Researcher: What does the starting design look like, and how does it sit?

The target, an anti-sigma factor antagonist from Eubacteriales: MECEYQIKGTTLRIFLPQELDHHVSARLREEADLMVETHFIRTIIFDFSGTDWMDSSGIGVILGRYKNMKLSGGHVYAVHLNERMKKIFAMSGMEHLMEEE

The starting nanobody, numbered sequentially rather than by an antibody scheme: EVQLLESGGGLVQPGGSLRLSCAASGRTDDTLFMGWFRQAPGKGREFVATIQVWLEVPYYGDSVKGRFTISRDNSKNTAYLQMNSLRAEDTAVYYCAAQTLDNIGPYIEEKYAYWGQGTQVTVSS

Predicted complex (target, then binder):
Amino acid sequence: MECEYQIKGTTLRIFLPQELDHHVSARLREEADLMVETHFIRTIIFDFSGTDWMDSSGIGVILGRYKNMKLSGGHVYAVHLNERMKKIFAMSGMEHLMEEE
Amino acid sequence: EVQLLESGGGLVQPGGSLRLSCAASGRTDDTLFMGWFRQAPGKGREFVATIQVWLEVPYYGDSVKGRFTISRDNSKNTAYLQMNSLRAEDTAVYYCAAQTLDNIGPYIEEKYAYWGQGTQVTVSS
């Protein structure tokens, strides 16, 4: 499954697939960076509503986008995490990125 | 490879303070946590503190909460451990350690791939 992207104002919302693995993460990196480069994006929202699994490459792509957005004064959030994803965020020090909608 | 350069140990009286430093060099792009473990004579190695280097989120062992503060400078390659209200039981060799994205567990010694040589902290009258 592939990521789906939605731009609304200055917010890029990324709907993650069921599994955020190495292949998905590499493509996500390229596609998200292009959208940020070609649009005025101040906020990236990673939407986990369809996501059941993530490895370290998924953690890396999220942190990489956080670093890039922080350099321009922007923000990164994660929403709709199930309990498994919340645990991964806590163990990897990304809990602060989680938001309720 | 990541190299860790430690400094800041020494001898201090009970109630005193010390600041440890750990500078990372080499391929640091995938480092997730930088922190300290300590080993007192005759004991196993104990988790002290670690910081998630991207979001700068600190984690502390129960025995040091409220007394030690871990931080990172703006260069993003150096972590500091400010140790206040030191006690005799804080006497140990303190080891800086770094954990990469590939092996996550902030409290777990075996998940840290890179280690400094250690610095002695002695709290004694």

Modeller: Every structure here, and every gain or loss, is computed rather than measured. The binder covers a largely helical patch. Its CDR1 residues Leu32 and Phe33 rest on target Ser92. In CDR2, Gln52 hydrogen-bonds to the target backbone at Ser92 and Gly93, and Tyr59 does so at Ala90 and Gly93. Binder Trp54 lies against Leu63 and Lys67, and Leu55 against Tyr66 and Leu97. In CDR3, Ile104 and Pro106 meet target Met91. Each step mutates the best design so far, the template.

Researcher: Is predicted binding preserved, improved or reduced following Trp54Phe and Asp102His?

Modeller: Improved, so this becomes the template. The smaller ring at 54 keeps target Leu63 but leaves Lys67. In CDR3, Asp102 only grazed target Ser56, whereas His102 hydrogen-bonds to it. Binder Leu101 also settles against Ser56, while Pro106 loosens from Met91. The new bond may help, but the mutations' effects cannot be separated.

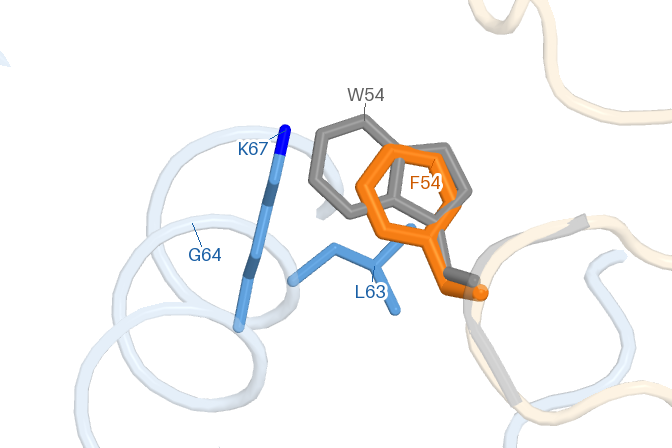
Trp54Phe beside target Leu63, Gly64 and Lys67, with the old side chain gray, the new one orange and the target blue. Dashes in these pictures mark polar contacts in a single prediction; the text counts only contacts that most of the models share.

Researcher: What happens to predicted affinity when Phe33Asn and Phe54Trp are introduced?

Modeller: It falls sharply, and no reliable pose emerges. A small amide replaces the ring on target Ser92, and a bulkier ring returns beside Leu63. The starting design accommodated Trp54, so Asn33 is the likelier culprit.

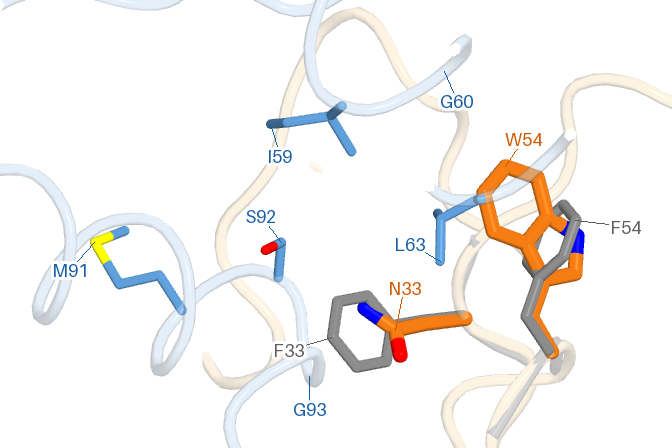
Phe33Asn and Phe54Trp laid onto the template's pose, near target Leu63, Met91 and Ser92.

Researcher: What does Phe33Asp alone do to predicted affinity?

Modeller: It lowers it greatly, leaving the binder's placement uncertain. Aspartate probably cannot replace the ring's broad contact with target Ser92, and burying its charge would be costly.

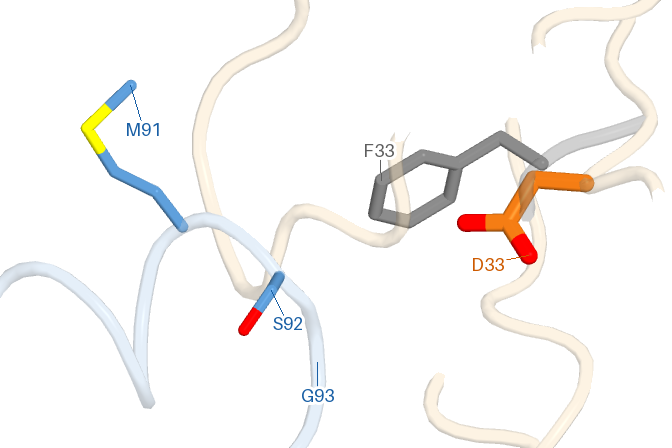
Phe33Asp overlaid on the template's pose beside target Met91, Ser92 and Gly93.

Researcher: Explain whether the Phe33Ile, Pro106Thr variant gains or loses affinity in the predictions.

Modeller: It loses heavily, with no dependable pose. Isoleucine stays hydrophobic but lacks the flat face that met target Ser92. Pro106 only brushed Met91, yet its rigidity may shape CDR3, so either mutation could be responsible.

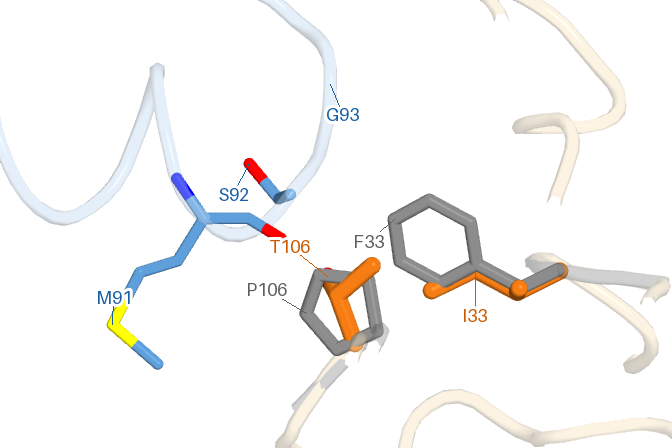
Phe33Ile and Pro106Thr overlaid on the template's pose near target Met91, Ser92 and Gly93.

Researcher: Is modelled binding preserved, improved or reduced following Leu55Phe and Val57Ala?

Modeller: Greatly reduced. Phe55 keeps leucine's partners, target Tyr66 and Leu97, and adds Leu63, Met94 and His96. Meanwhile, alanine at 57 scarcely reaches His96, which valine lay against. Touching more residues need not mean fitting better.

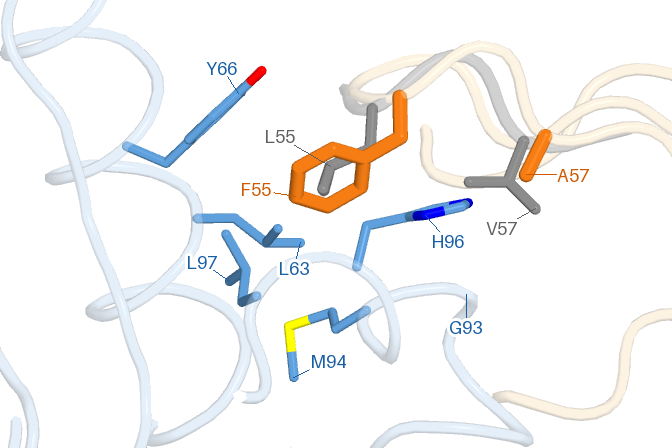
Leu55Phe and Val57Ala among target Leu63, Tyr66, Met94, His96 and Leu97.

Researcher: What happens to expected affinity with Tyr59Trp and Leu101Gly?

Modeller: It drops steeply, and the pose is unresolved. Tryptophan lacks the tyrosine hydroxyl that could bond to target Ala90's backbone. Glycine removes the side chain resting on target Ser56 and may slacken CDR3. Either could matter.

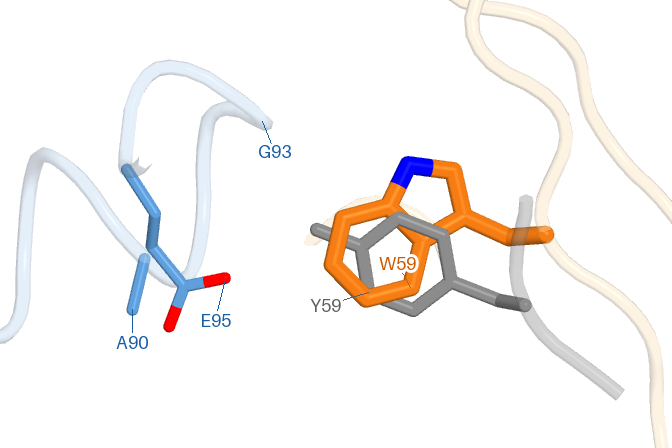
Tyr59Trp near target Ala90, Gly93 and Glu95.

Researcher: What do Leu55Phe and Ile104Leu do to predicted affinity?

Modeller: They lower it greatly. Phe55 again spreads across the target, while Leu104 keeps isoleucine's partners, Met91 and Ser92. Binder His102 and Pro106 gain packing, but Tyr59 loses its bond to Ala90. Phe55 is common to both this loss and the one with Ala57, suggesting that its ring crowds the site.

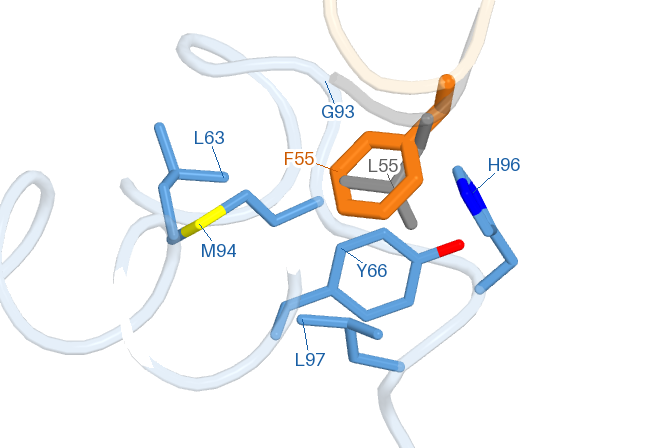
Leu55Phe among target Leu63, Tyr66, Gly93, Met94, His96 and Leu97.

Researcher: Does the Gln52Asn, His102Asp variant gain or lose predicted affinity?

Modeller: It loses a great deal, and no trustworthy pose remains. Asparagine is a carbon shorter than glutamine and may fall short of the target backbone at Ser92 and Gly93. The reversal at 102 also removes the histidine that bonded to target Ser56.

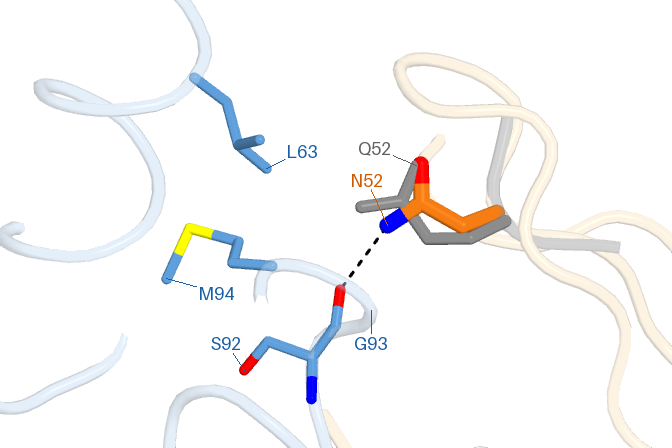
Gln52Asn near target Leu63, Ser92, Gly93 and Met94.

Researcher: Is computed binding preserved, improved or reduced following Gln52Asn and Phe54Trp?

Modeller: Sharply reduced, again without a settled pose. Both Asn52 variants pair it with a residue that the starting design tolerated. That points to glutamine's reach toward the target backbone, although Asn52 never appears alone.

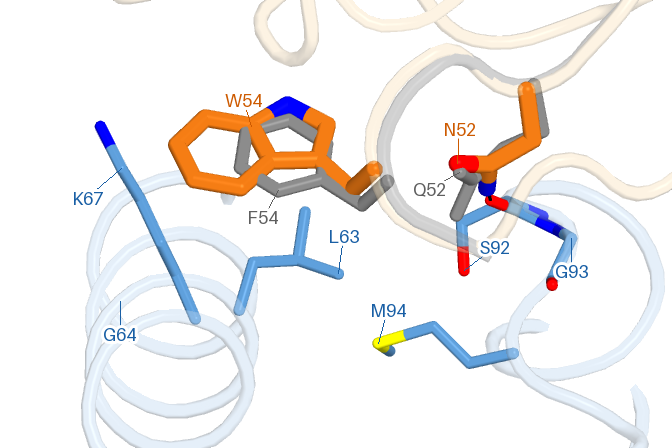
Gln52Asn and Phe54Trp near target Leu63, Lys67, Ser92 and Gly93.

Researcher: What happens to predicted affinity when Leu32Gln is introduced?

Modeller: It falls a long way, and the binder finds no convincing placement. Glutamine is similar in size but polar, so the contact with target Ser92 seems to need a nonpolar side chain.

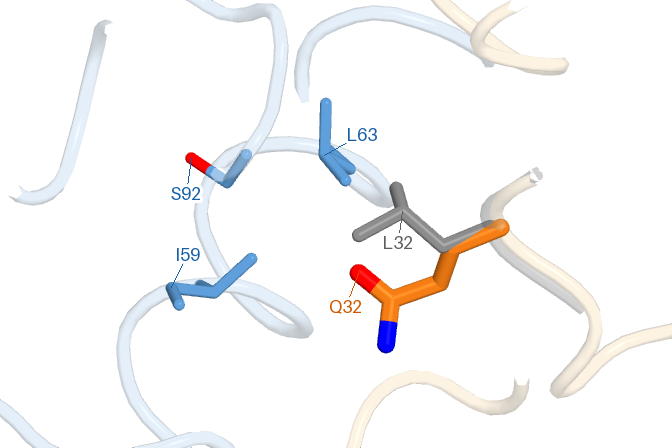
Leu32Gln laid onto the template's pose near target Ile59, Leu63 and Ser92.

Researcher: What does Leu32Ala do to modelled affinity?

Modeller: It lowers it greatly. Alanine has no steady target contact, and the interface rearranges. Binder Asp29, Phe54 and Val57 pick up target Lys67, Tyr66 and Gly93, respectively. However, Gln52 loses its bond to Ser92, and Leu101 and His102 release target Ser56. Leucine's bulk apparently helps seat the other loops.

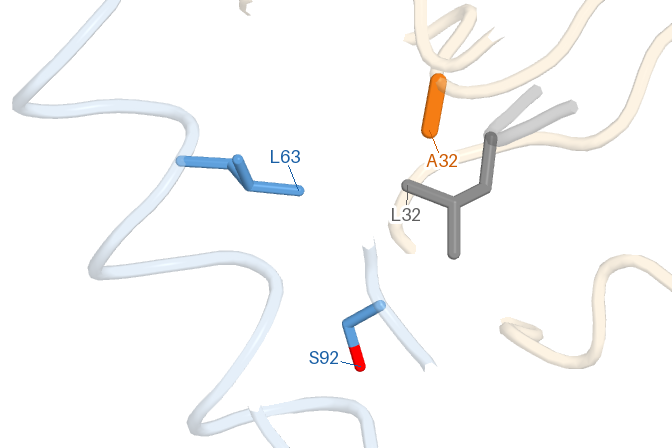
Leu32Ala beside target Leu63 and Ser92.

Researcher: Explain whether the Glu56Asp, Ile104Leu variant gains or loses predicted affinity.

Modeller: It gains, and becomes the template. Neither acid at binder position 56 touches the target steadily. Leu104 keeps Met91 and Ser92 and now reaches target Ile59, perhaps because it branches farther from the backbone. Binder His102 packs against Ser56 and Pro106 against Met91, though Tyr59 gives up its Ala90 bond. Leu104 is the likelier contributor, without being isolated, and its presence here casts further suspicion on Phe55 in their earlier pairing.

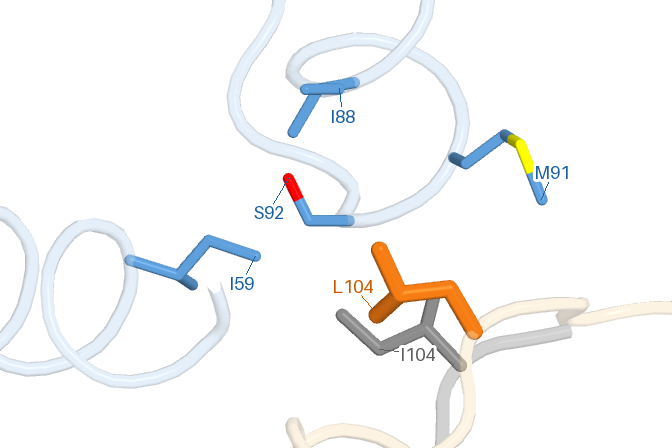
Ile104Leu among target Ile59, Ile88, Met91 and Ser92.

Researcher: Is predicted binding preserved, improved or reduced following Phe33Gly?

Modeller: Severely reduced, with no reliable pose. Glycine strips away the side chain covering target Ser92 and may also loosen CDR1.

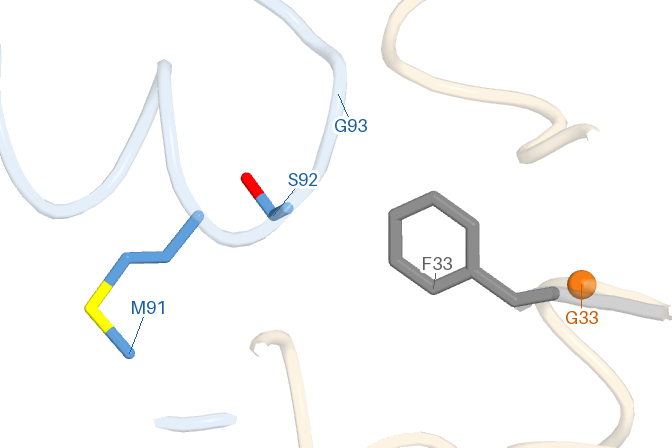
Phe33Gly overlaid on the template's pose near target Met91, Ser92 and Gly93.

Researcher: What happens to computed affinity with Leu32Arg and Phe33Tyr?

Modeller: It plunges, and the placement is uncertain. The side chains that rested on target Ser92 gain a charge and a hydroxyl. Leu32's sensitivity could explain the loss, so this says little about tyrosine alone.

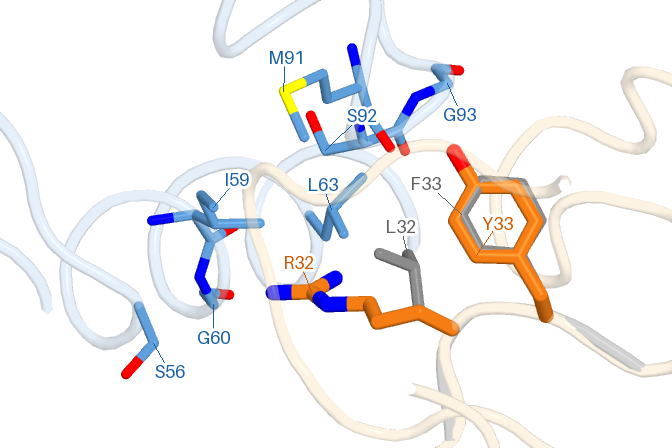
Leu32Arg and Phe33Tyr laid onto the template's pose near target Ile59, Leu63, Met91 and Ser92.

Researcher: What do Leu32His and Phe54Tyr do to expected affinity?

Modeller: They lower it greatly, leaving no credible pose. Histidine brings a polar ring to where leucine met target Ser92, and tyrosine adds a hydroxyl to the ring beside Leu63. The result fits the pattern at 32, though Tyr54 may contribute.

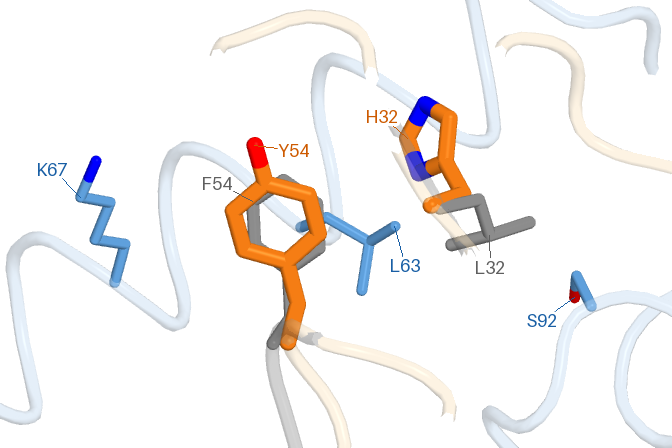
Leu32His and Phe54Tyr overlaid on the template's pose near target Leu63, Lys67 and Ser92.

Researcher: Does Phe33Ile by itself gain or lose predicted affinity?

Modeller: It loses heavily, and the pose is unresolved even with Pro106 intact. Hydrophobicity alone seems insufficient against target Ser92, and phenylalanine's size and flat shape probably matter.

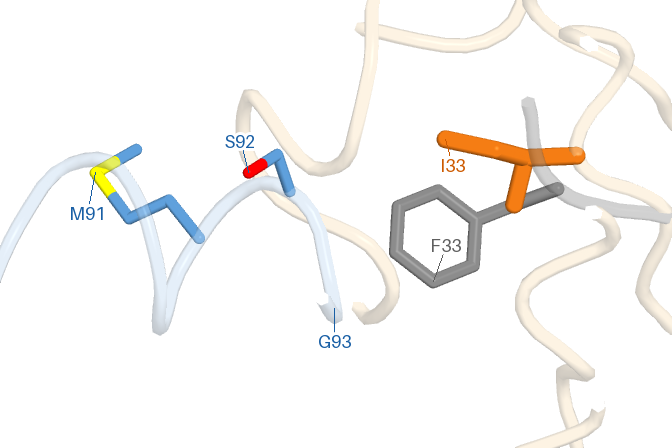
Phe33Ile laid onto the template's pose beside target Met91, Ser92 and Gly93.

Researcher: Is modelled binding preserved, improved or reduced following Val57Trp?

Modeller: Improved, making this the template. Valine only packed against target His96, while tryptophan both packs and hydrogen-bonds there. Binder Asp56 now forms a salt bridge with Lys70, Tyr59 bonds to Glu95, and Phe33 reaches Gly93, although Gln52 loses its Gly93 bond. The large indole plausibly settles CDR2 against this part of the target.

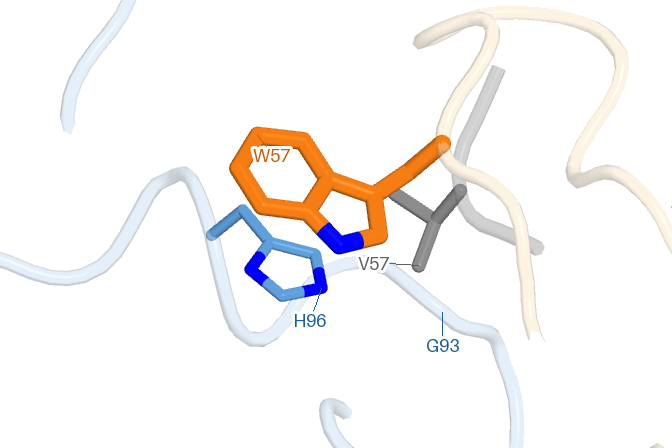
Val57Trp beside target Gly93 and His96.

Researcher: Which design is best overall?

Modeller: The one carrying Trp54Phe, Glu56Asp, Val57Trp, Asp102His and Ile104Leu. It is predicted to bind far better than the start, with a confidently modelled interface.

Its sequence: EVQLLESGGGLVQPGGSLRLSCAASGRTDDTLFMGWFRQAPGKGREFVATIQVFLDWPYYGDSVKGRFTISRDNSKNTAYLQMNSLRAEDTAVYYCAAQTLHNLGPYIEEKYAYWGQGTQVTVSS

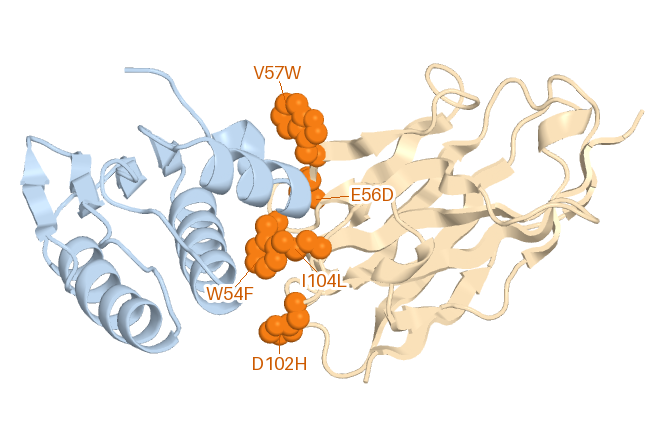
The final complex, with the target pale blue, the binder pale orange and the side chains that differ from the start as orange spheres.

Researcher: What does this target want from a binder?

Modeller: The predictions favor a snug core around target Ser92 and Gly93, with nonpolar Leu32, aromatic Phe33 and a Gln52 long enough to bond to the backbone. Around it, they favor Phe54 on target Leu63, Leu55 on Tyr66 and Leu97, and Leu104 on Ile59 and Met91, with Pro106 alongside.

Farther out, they favor side chains that can make polar contacts: Trp57 with target His96, Tyr59 with Glu95 and His96, Asp56 with Lys70, and His102 with Ser56, supported by Leu101. They disfavor smaller or polar replacements at 32 and losing the ring at 33. On evidence from paired mutations only, shortening 52 and enlarging 55 are also best avoided.